# Reviewing a minibinder against an Agaricomycetes thioredoxin-like protein

A tryptophan directly ahead of the CGPC motif is the landmark of this site on a thioredoxin-like protein from Agaricomycetes. The binder is a 79-residue minibinder with two helices. All structures and binding outcomes here are predicted from models of the complex, and none is measured.

Target: MNAILLRQAFRQTSRKANALTFQPVHSHRNALASAWQTANRSAGFRSSSVSKQQFLNASQEDFKKAISKEDSVVLVDFYADWCGPCKMLSPILEKLTDESADCRTGSGREVDLVTIDTDAHGELAAKYQVTALPTVIAFKDGEPADKFRGALPESEVRKFLERL

Starting binder: SDEEEEREDRKLKRFYEGQFEWWYGIWDELRRALERGVSEENREMYELYYRFAKPSLKELDRRLDAVEERLEAIERRRQ

In silico complex, binder last:
């Protein structure tokens, strides 16, 4: 399949298809969008000896517990089982956050992983305005710090971590 | 080096193109099904999957534009 032709077709058909379901069903005017501001660096570097953690197919309780952990960056991967690109990303995130991996953020923090099944936890996906799959949100000190949408190869995930 | 940068960007481009092709197939099928009408029992599922497909394609299209721009800049530097 020629991606150039598919991209052209998508651009043309997407314009015409706007009349079909013109607004997203969950069109949020972004009650939490302001949480994405890159305001003020308030925290200095901190080192932690705590082991890396992975909460795969996490409950809402596990999610809340994981993101409140200080001195770590928590990657929250919103996925779905039917999503092919999600399946490409998950092993990369699991590798980089495995206990044996010596992978840290650019600020030297440990990296934890939480994965959220959007079919099971639509309320969480809506709360964080997840509109593309996969979506990874990095939490720092209990707050969203940065995100990316769409699967990335390992080299690009590492670049993302360097910015945290 | 320009050679190494080009190699990495070409790998990245192929990575995004594969994902674009995958999402395009899903989006195109869902779009056609929704245009024809779906049973009420399937509507919620079709709308959910469609809701993710279009923004995913938009993000991939944006990333492909960025990679292609970088590859064009490398080519211009070599000529």
């Amino acid at each position: 399949m020629n991606a150039i032709l598919l991209r052209q077709a998508f651009r043309q058909t997407s314009r015409k298809a706007n009349a079909l379901t013109f607004q997203p069903v969950h069109s949020h005017r972004n009650a939490l969008a302001s949480a994405w501001q890159t305001a003020n660096r308030s925290a200095g570097f901190r080192s932690s000896s705590v082991s890396k953690q992975q909460f795969l197919n996490a409950s809402q309780e596990d999610f809340k517990k994981a993101i409140s952990k200080e001195d770590s960056v928590v990657l929250v991967d919103f996925y779905a089982d039917w999503c092919g690109p999600c399946k490409m990303l998950s092993p990369i995130l699991e590798k980089l956050t495995d206990e044996s991996a010596d992978c840290r953020t650019g600020s030297g923090r440990e990296v934890d992983l939480v994965t959220i099944d959007t079919d099971a936890h639509g309320e969480l996906a809506a709360k964080y305005q997840v509109t593309a799959l996969p979506t990874v949100i990095a939490f720092k000190d209990g707050e969203p710090a940065d995100k990316f949408r769409g699967a990335l190869p390992e080299s690009e995930v590492r670049k993302f971590l360097e910015r945290l | 080096s320009d050679e190494e940068e080009e190699r990495e960007d070409r790998k990245l481009k192929r990575f995004y193109e594969g994902q674009f092709e995958w999402w395009y197939g899903i989006w195109d099928e869902l779009r056609r099904a929704l245009e024809r009408g779906v049973s009420e029992e399937n509507r919620e599922m079709y709308e959910l999957y469609y809701r993710f497909a279009k923004p995913s394609l938009k993000e991939l299209d944006r990333r492909l534009d960025a990679v292609e721009e970088r590859l064009e800049a490398i080519e211009r530097r070599r000529q």

Every mutation is in the binder. Each mutant is compared with the parent sequence, the best design up to that point.

## L12K/Q19S/K54R

Binder L12 rests on target P153 and E156, Q19 on target P85 and A151, and K54 on target F10, with a hydrogen bond to target N18. Computed binding drops sharply. No reliable pose emerges, though losing Q19's hydrogen bond to the A151 backbone may contribute.

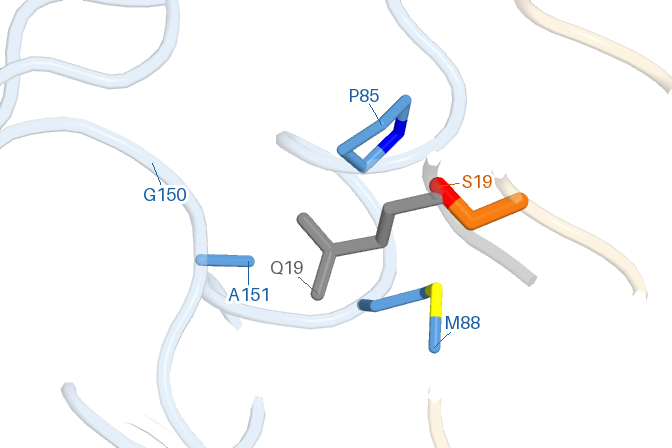
Q19S on the parent pose near target P85, M88 and A151, with the old side chain gray, the new one orange and target residues blue. Only one of the repeated predictions is pictured each time, with dashes for its possible hydrogen bonds; some don't hold up in repeat predictions, and the text doesn't count them.

## S56F/E59D

In helix 2, S56 hydrogen-bonds to the backbone of target L133, and E59 forms a salt bridge with target R149. The mutant scores below the parent sequence. It docks differently, with F56 against target W82, C83 and P85, and D59 just grazing W82. The new packing apparently does not repay the rearrangement.

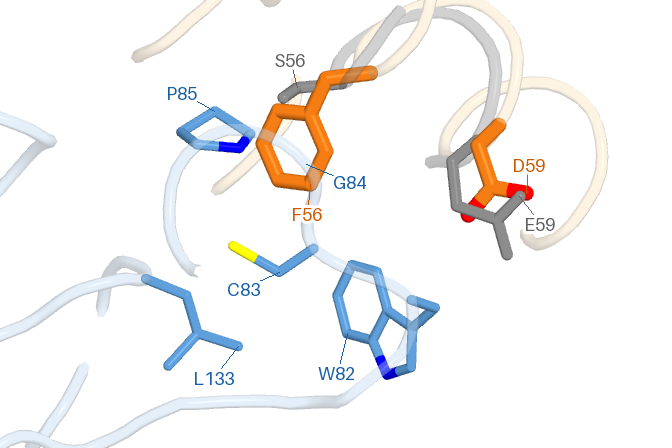
S56F/E59D near target W82, P85 and L133, with the old binder laid onto the new pose.

## Q19F/F20L

Next to Q19 in helix 1, F20 lies against target L6, R7 and F10. Replacing both brings a large predicted loss and leaves the docking uncertain. Phenylalanine lacks glutamine's hydrogen-bonding amide and leucine lacks a flat ring, so either could be responsible.

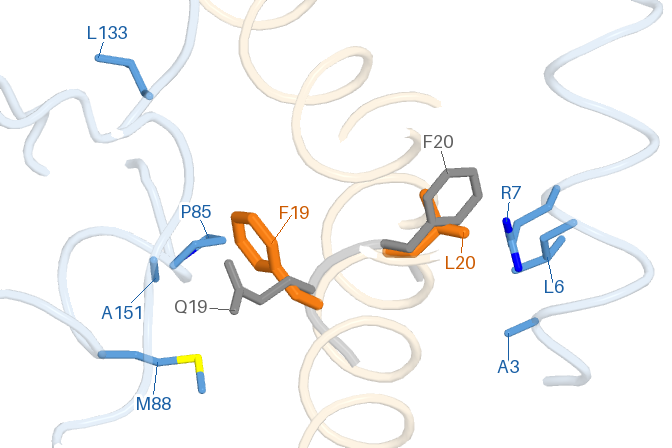
Q19F/F20L on the parent pose near target L6, R7, P85 and A151.

## W27Q/R51Y

Binder W27 covers target F10, T13 and S14, while R51 only brushes target T131. Computed binding goes down, with no dependable placement. Giving up the indole's broad surface is a plausible cause, but it is not tested alone.

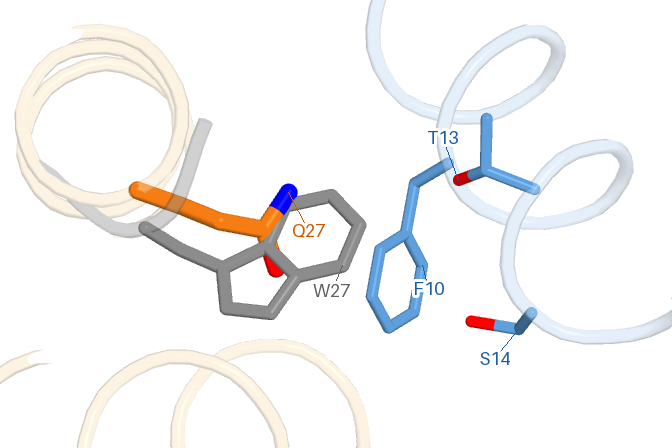
W27Q beside target F10, T13 and S14.

## Q19F/E21V/Y24L

Besides Q19, this mutant replaces E21, which touches target M1 and L6, and Y24, which touches target L6, A9 and F10. It is predicted to bind worse. The model settles on no clear pose, so contacts cannot explain the loss.

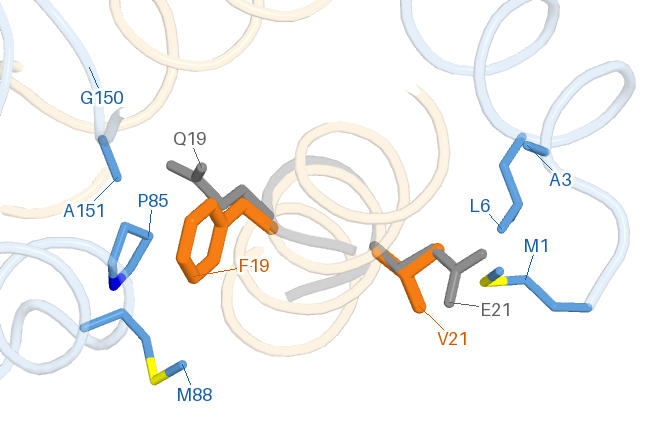
Q19F/E21V near target M1, L6, P85 and A151.

## F15I/I26F

Binder F15 sits among target M88, A151, L152 and P153, whereas I26 has no consistent partner. The result is a predicted loss, without a trustworthy pose. A shorter, branched isoleucine may cover this largely nonpolar patch less well.

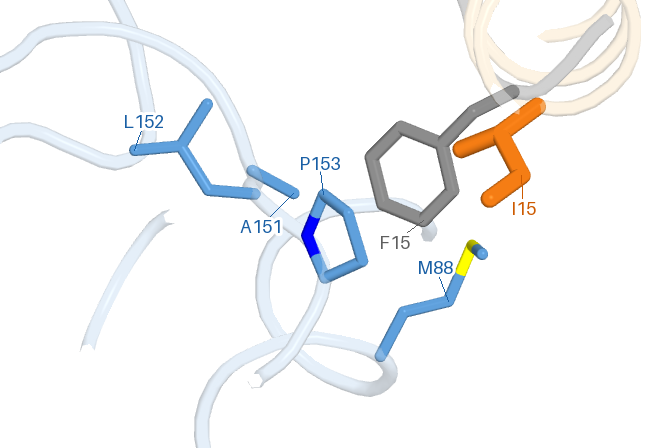
F15I among target M88, A151, L152 and P153.

## Y24K/W27Y/L64A

Y24 and W27 flank target F10, and L64 in helix 2 leans on target R7. Computed binding holds about level. In a shifted pose, K24 keeps target L6, Y27 keeps target T13, and A64 has no lasting contact. Why the thinner interface costs so little is unclear, but these three original side chains appear replaceable. The parent sequence stays.

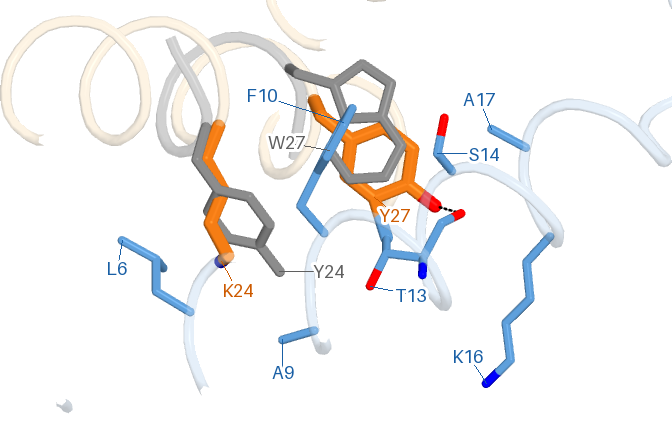
Y24K/W27Y facing target L6, F10 and T13.

## E17R/F20L/L57W

Binder E17 touches target A3, while F20 and L57 meet target F10 from opposite helices. The mutant scores far below the parent sequence and has no convincing pose. F20L again accompanies a large loss, though the charge reversal or bulky tryptophan could also matter.

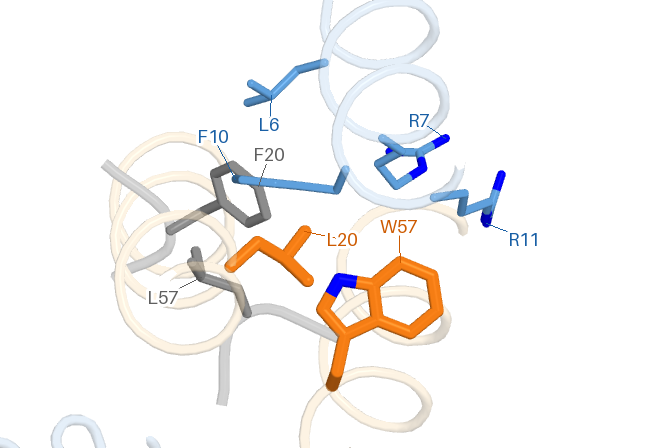
F20L/L57W around target L6, R7 and F10.

## L57F/E59T

L57 contacts target F10, and E59 pairs with target R149. Predicted binding is essentially unchanged. The binder adopts another pose, with F57 still on F10 and T59 on target W82, suggesting that the salt bridge is dispensable. Neither mutation is kept.

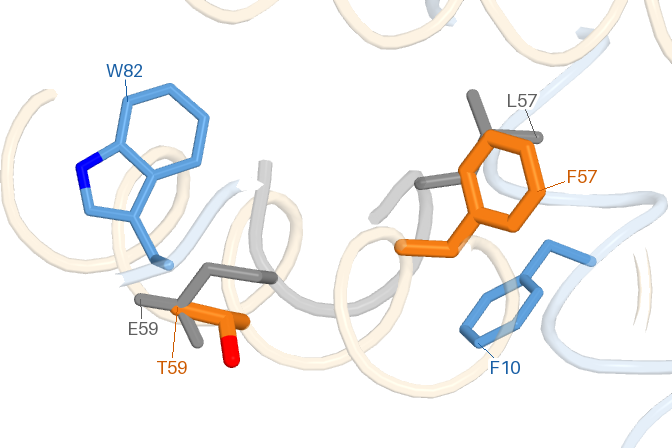
L57F/E59T with target F10 and W82, the old binder laid onto the new pose.

## F52V/S56F

Binder F52 lies across target W82 and V130 through L133, and S56 bonds to the L133 backbone. Computed binding goes up sharply, and this becomes the parent sequence.

The pose shifts. V52 moves onto target P85 and M88, while F56 covers target W82, C83 and P85. In helix 1, F15 trades target M88 for T131 and L133, Y16 gains W82, and L12 leaves P153 and E156. F56 makes the same contacts in the weaker-scoring S56F/E59D, so the combination seems to matter. Perhaps a small residue at 52 lets both helices settle around the new ring.

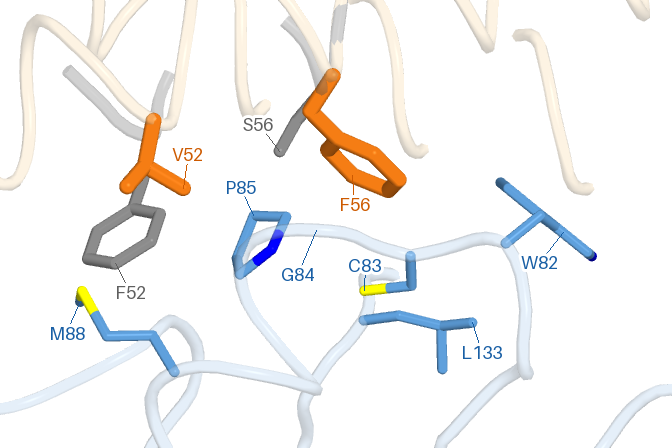
F52V/S56F near target W82, P85, M88 and L133, with the old binder laid onto the new pose.

## W22Y/F56T

Binder W22 now rests on target A132, R149 and G150, and F56 on the W82 patch. A large predicted loss follows. Y22 hydrogen-bonds to the backbone of target W82 and G84, T56 merely skims target A132 and L133, and L12 and F15 regain earlier partners. This partial reversion suggests that F56 helps hold the newer pose, although W22Y may share the blame.

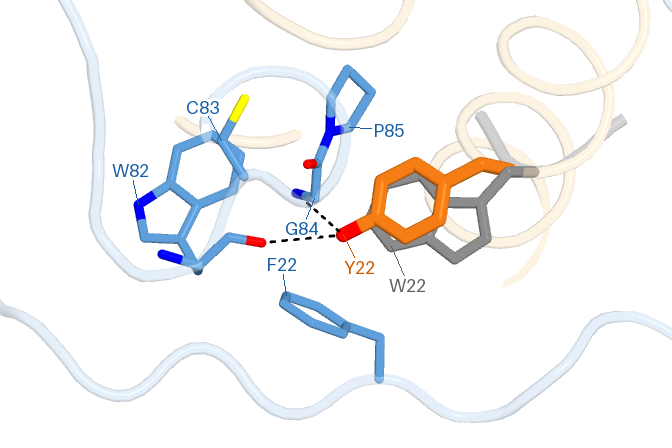
W22Y near target W82, G84 and P85, with the old binder laid onto the new pose.

## Q19N/R51E

In the current pose, Q19 touches target A132 and L133 and hydrogen-bonds to the L133 backbone, while R51 has no stable partner. The mutant is predicted to bind much better, and both mutations carry forward.

N19 keeps the L133 bond and adds a main-chain hydrogen bond with target T131. The shorter amide may draw helix 1 closer to this loop. E51 makes no steady contact either, but an electrostatic contribution cannot be excluded.

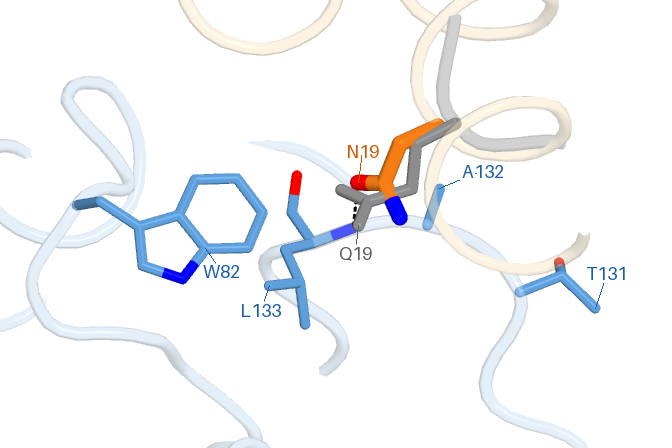
Q19N beside target T131, A132 and L133.

## F20W/Y24L

F20 and Y24 both press on target L6 and F10. Computed binding falls steeply, and no credible pose remains. Since an earlier mutant tolerates lysine at 24, crowding by the larger ring at 20 is a reasonable suspect, though leucine at 24 is not cleared.

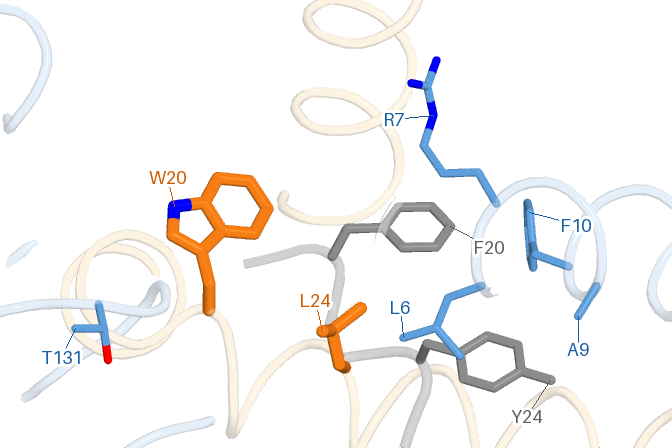
F20W/Y24L on the parent pose near target L6, R7 and F10.

## W22F/E47K/K54E

Binder W22 contacts target A132, R149 and G150, and E47 faintly touches target F22, Q23 and P24. K54 packs against target F10 and S14 and hydrogen-bonds to N18. The outcome is a predicted gain, making this the parent sequence.

Binder F22 retains the tryptophan's partners, K47 lies against the target's own F22, E54 stays on target F10, and V52 adds target G84. A smaller ring may seat more snugly, and glutamate may suit the arginine-rich target helix, but the effects are not separated.

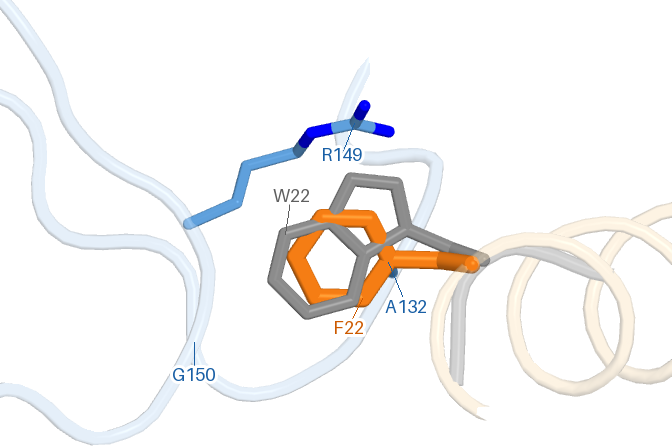
W22F against target A132, R149 and G150.

## F20Y/F22S

Binder F20 faces target L6, R7 and F10, and binder F22 faces target A132, R149 and G150. This mutant scores below the parent sequence. Y20 preserves its contacts, but S22 scarcely reaches A132, and V52 loses target G84. The missing ring at 22 is the likelier cause, though the added hydroxyl at 20 may also cost something.

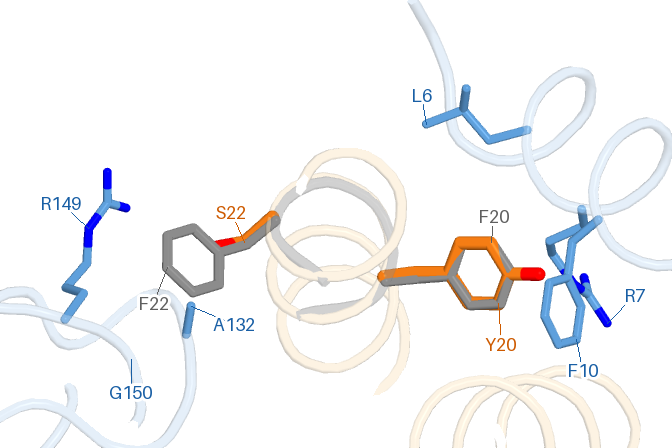
F20Y/F22S near target L6, F10, A132 and R149.

## F20E/F22W/E59L

The same two phenylalanines change along with E59, which now only grazes target W82. Computed binding goes down heavily, with no reliable pose. Tryptophan at 22 already appears in earlier parent sequences, so placing a charge against target L6 and F10 seems the stronger explanation.

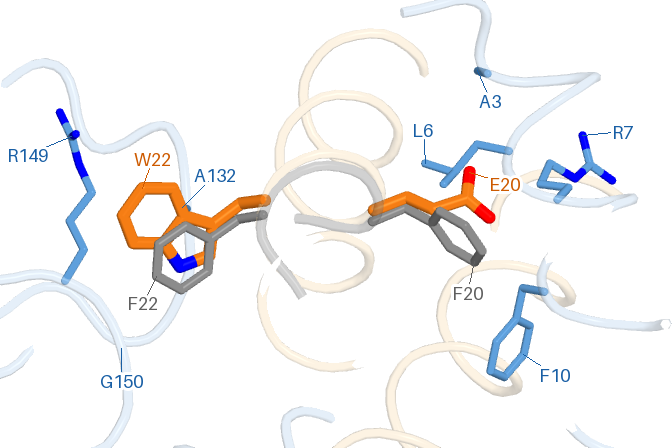
F20E/F22W near target L6, F10, A132 and R149.

## What the target wants

The best design carries Q19N/W22F/E47K/R51E/F52V/K54E/S56F. It has a confidently modelled interface and is predicted to bind far better than the starting binder.

Final binder: SDEEEEREDRKLKRFYEGNFEFWYGIWDELRRALERGVSEENREMYKLYYEVAEPFLKELDRRLDAVEERLEAIERRRQ

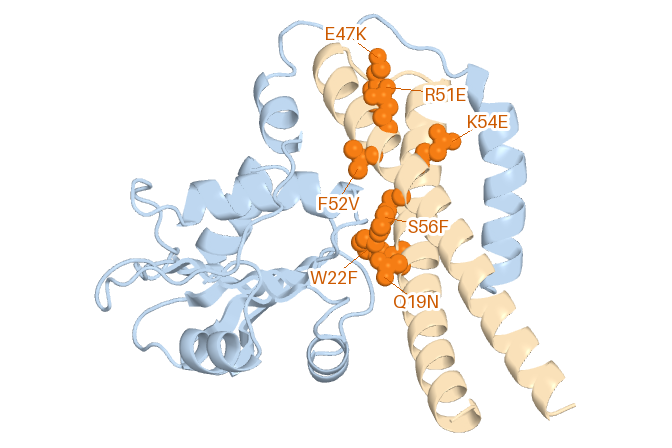
The final complex, with the target pale blue, the binder pale orange and side chains that differ from the start as orange spheres.

Around target W82, P85 and M88, the predictions favor a small hydrophobic residue at binder position 52 together with phenylalanine at 56. Along the target's T131 to L133 loop, they favor a short amide at 19 that can hydrogen-bond to the backbone. Position 22 does best with a compact aromatic ring against target A132, R149 and G150.

On the target helix bearing L6, R7 and F10, the models favor phenylalanine at 20. Every mutant that replaces it scores lower, though always with other mutations present. Binder D61 and D65 form salt bridges with target R7 and R11, and E68 with R7. These acids persist but are untested. Positions 24, 27, 57, 59 and 64 tolerate some substitutions.

The predictions argue against charge or extra bulk at 20, against stripping the rings from 22 or 56, and against judging a mutation apart from its neighbors and the pose they produce.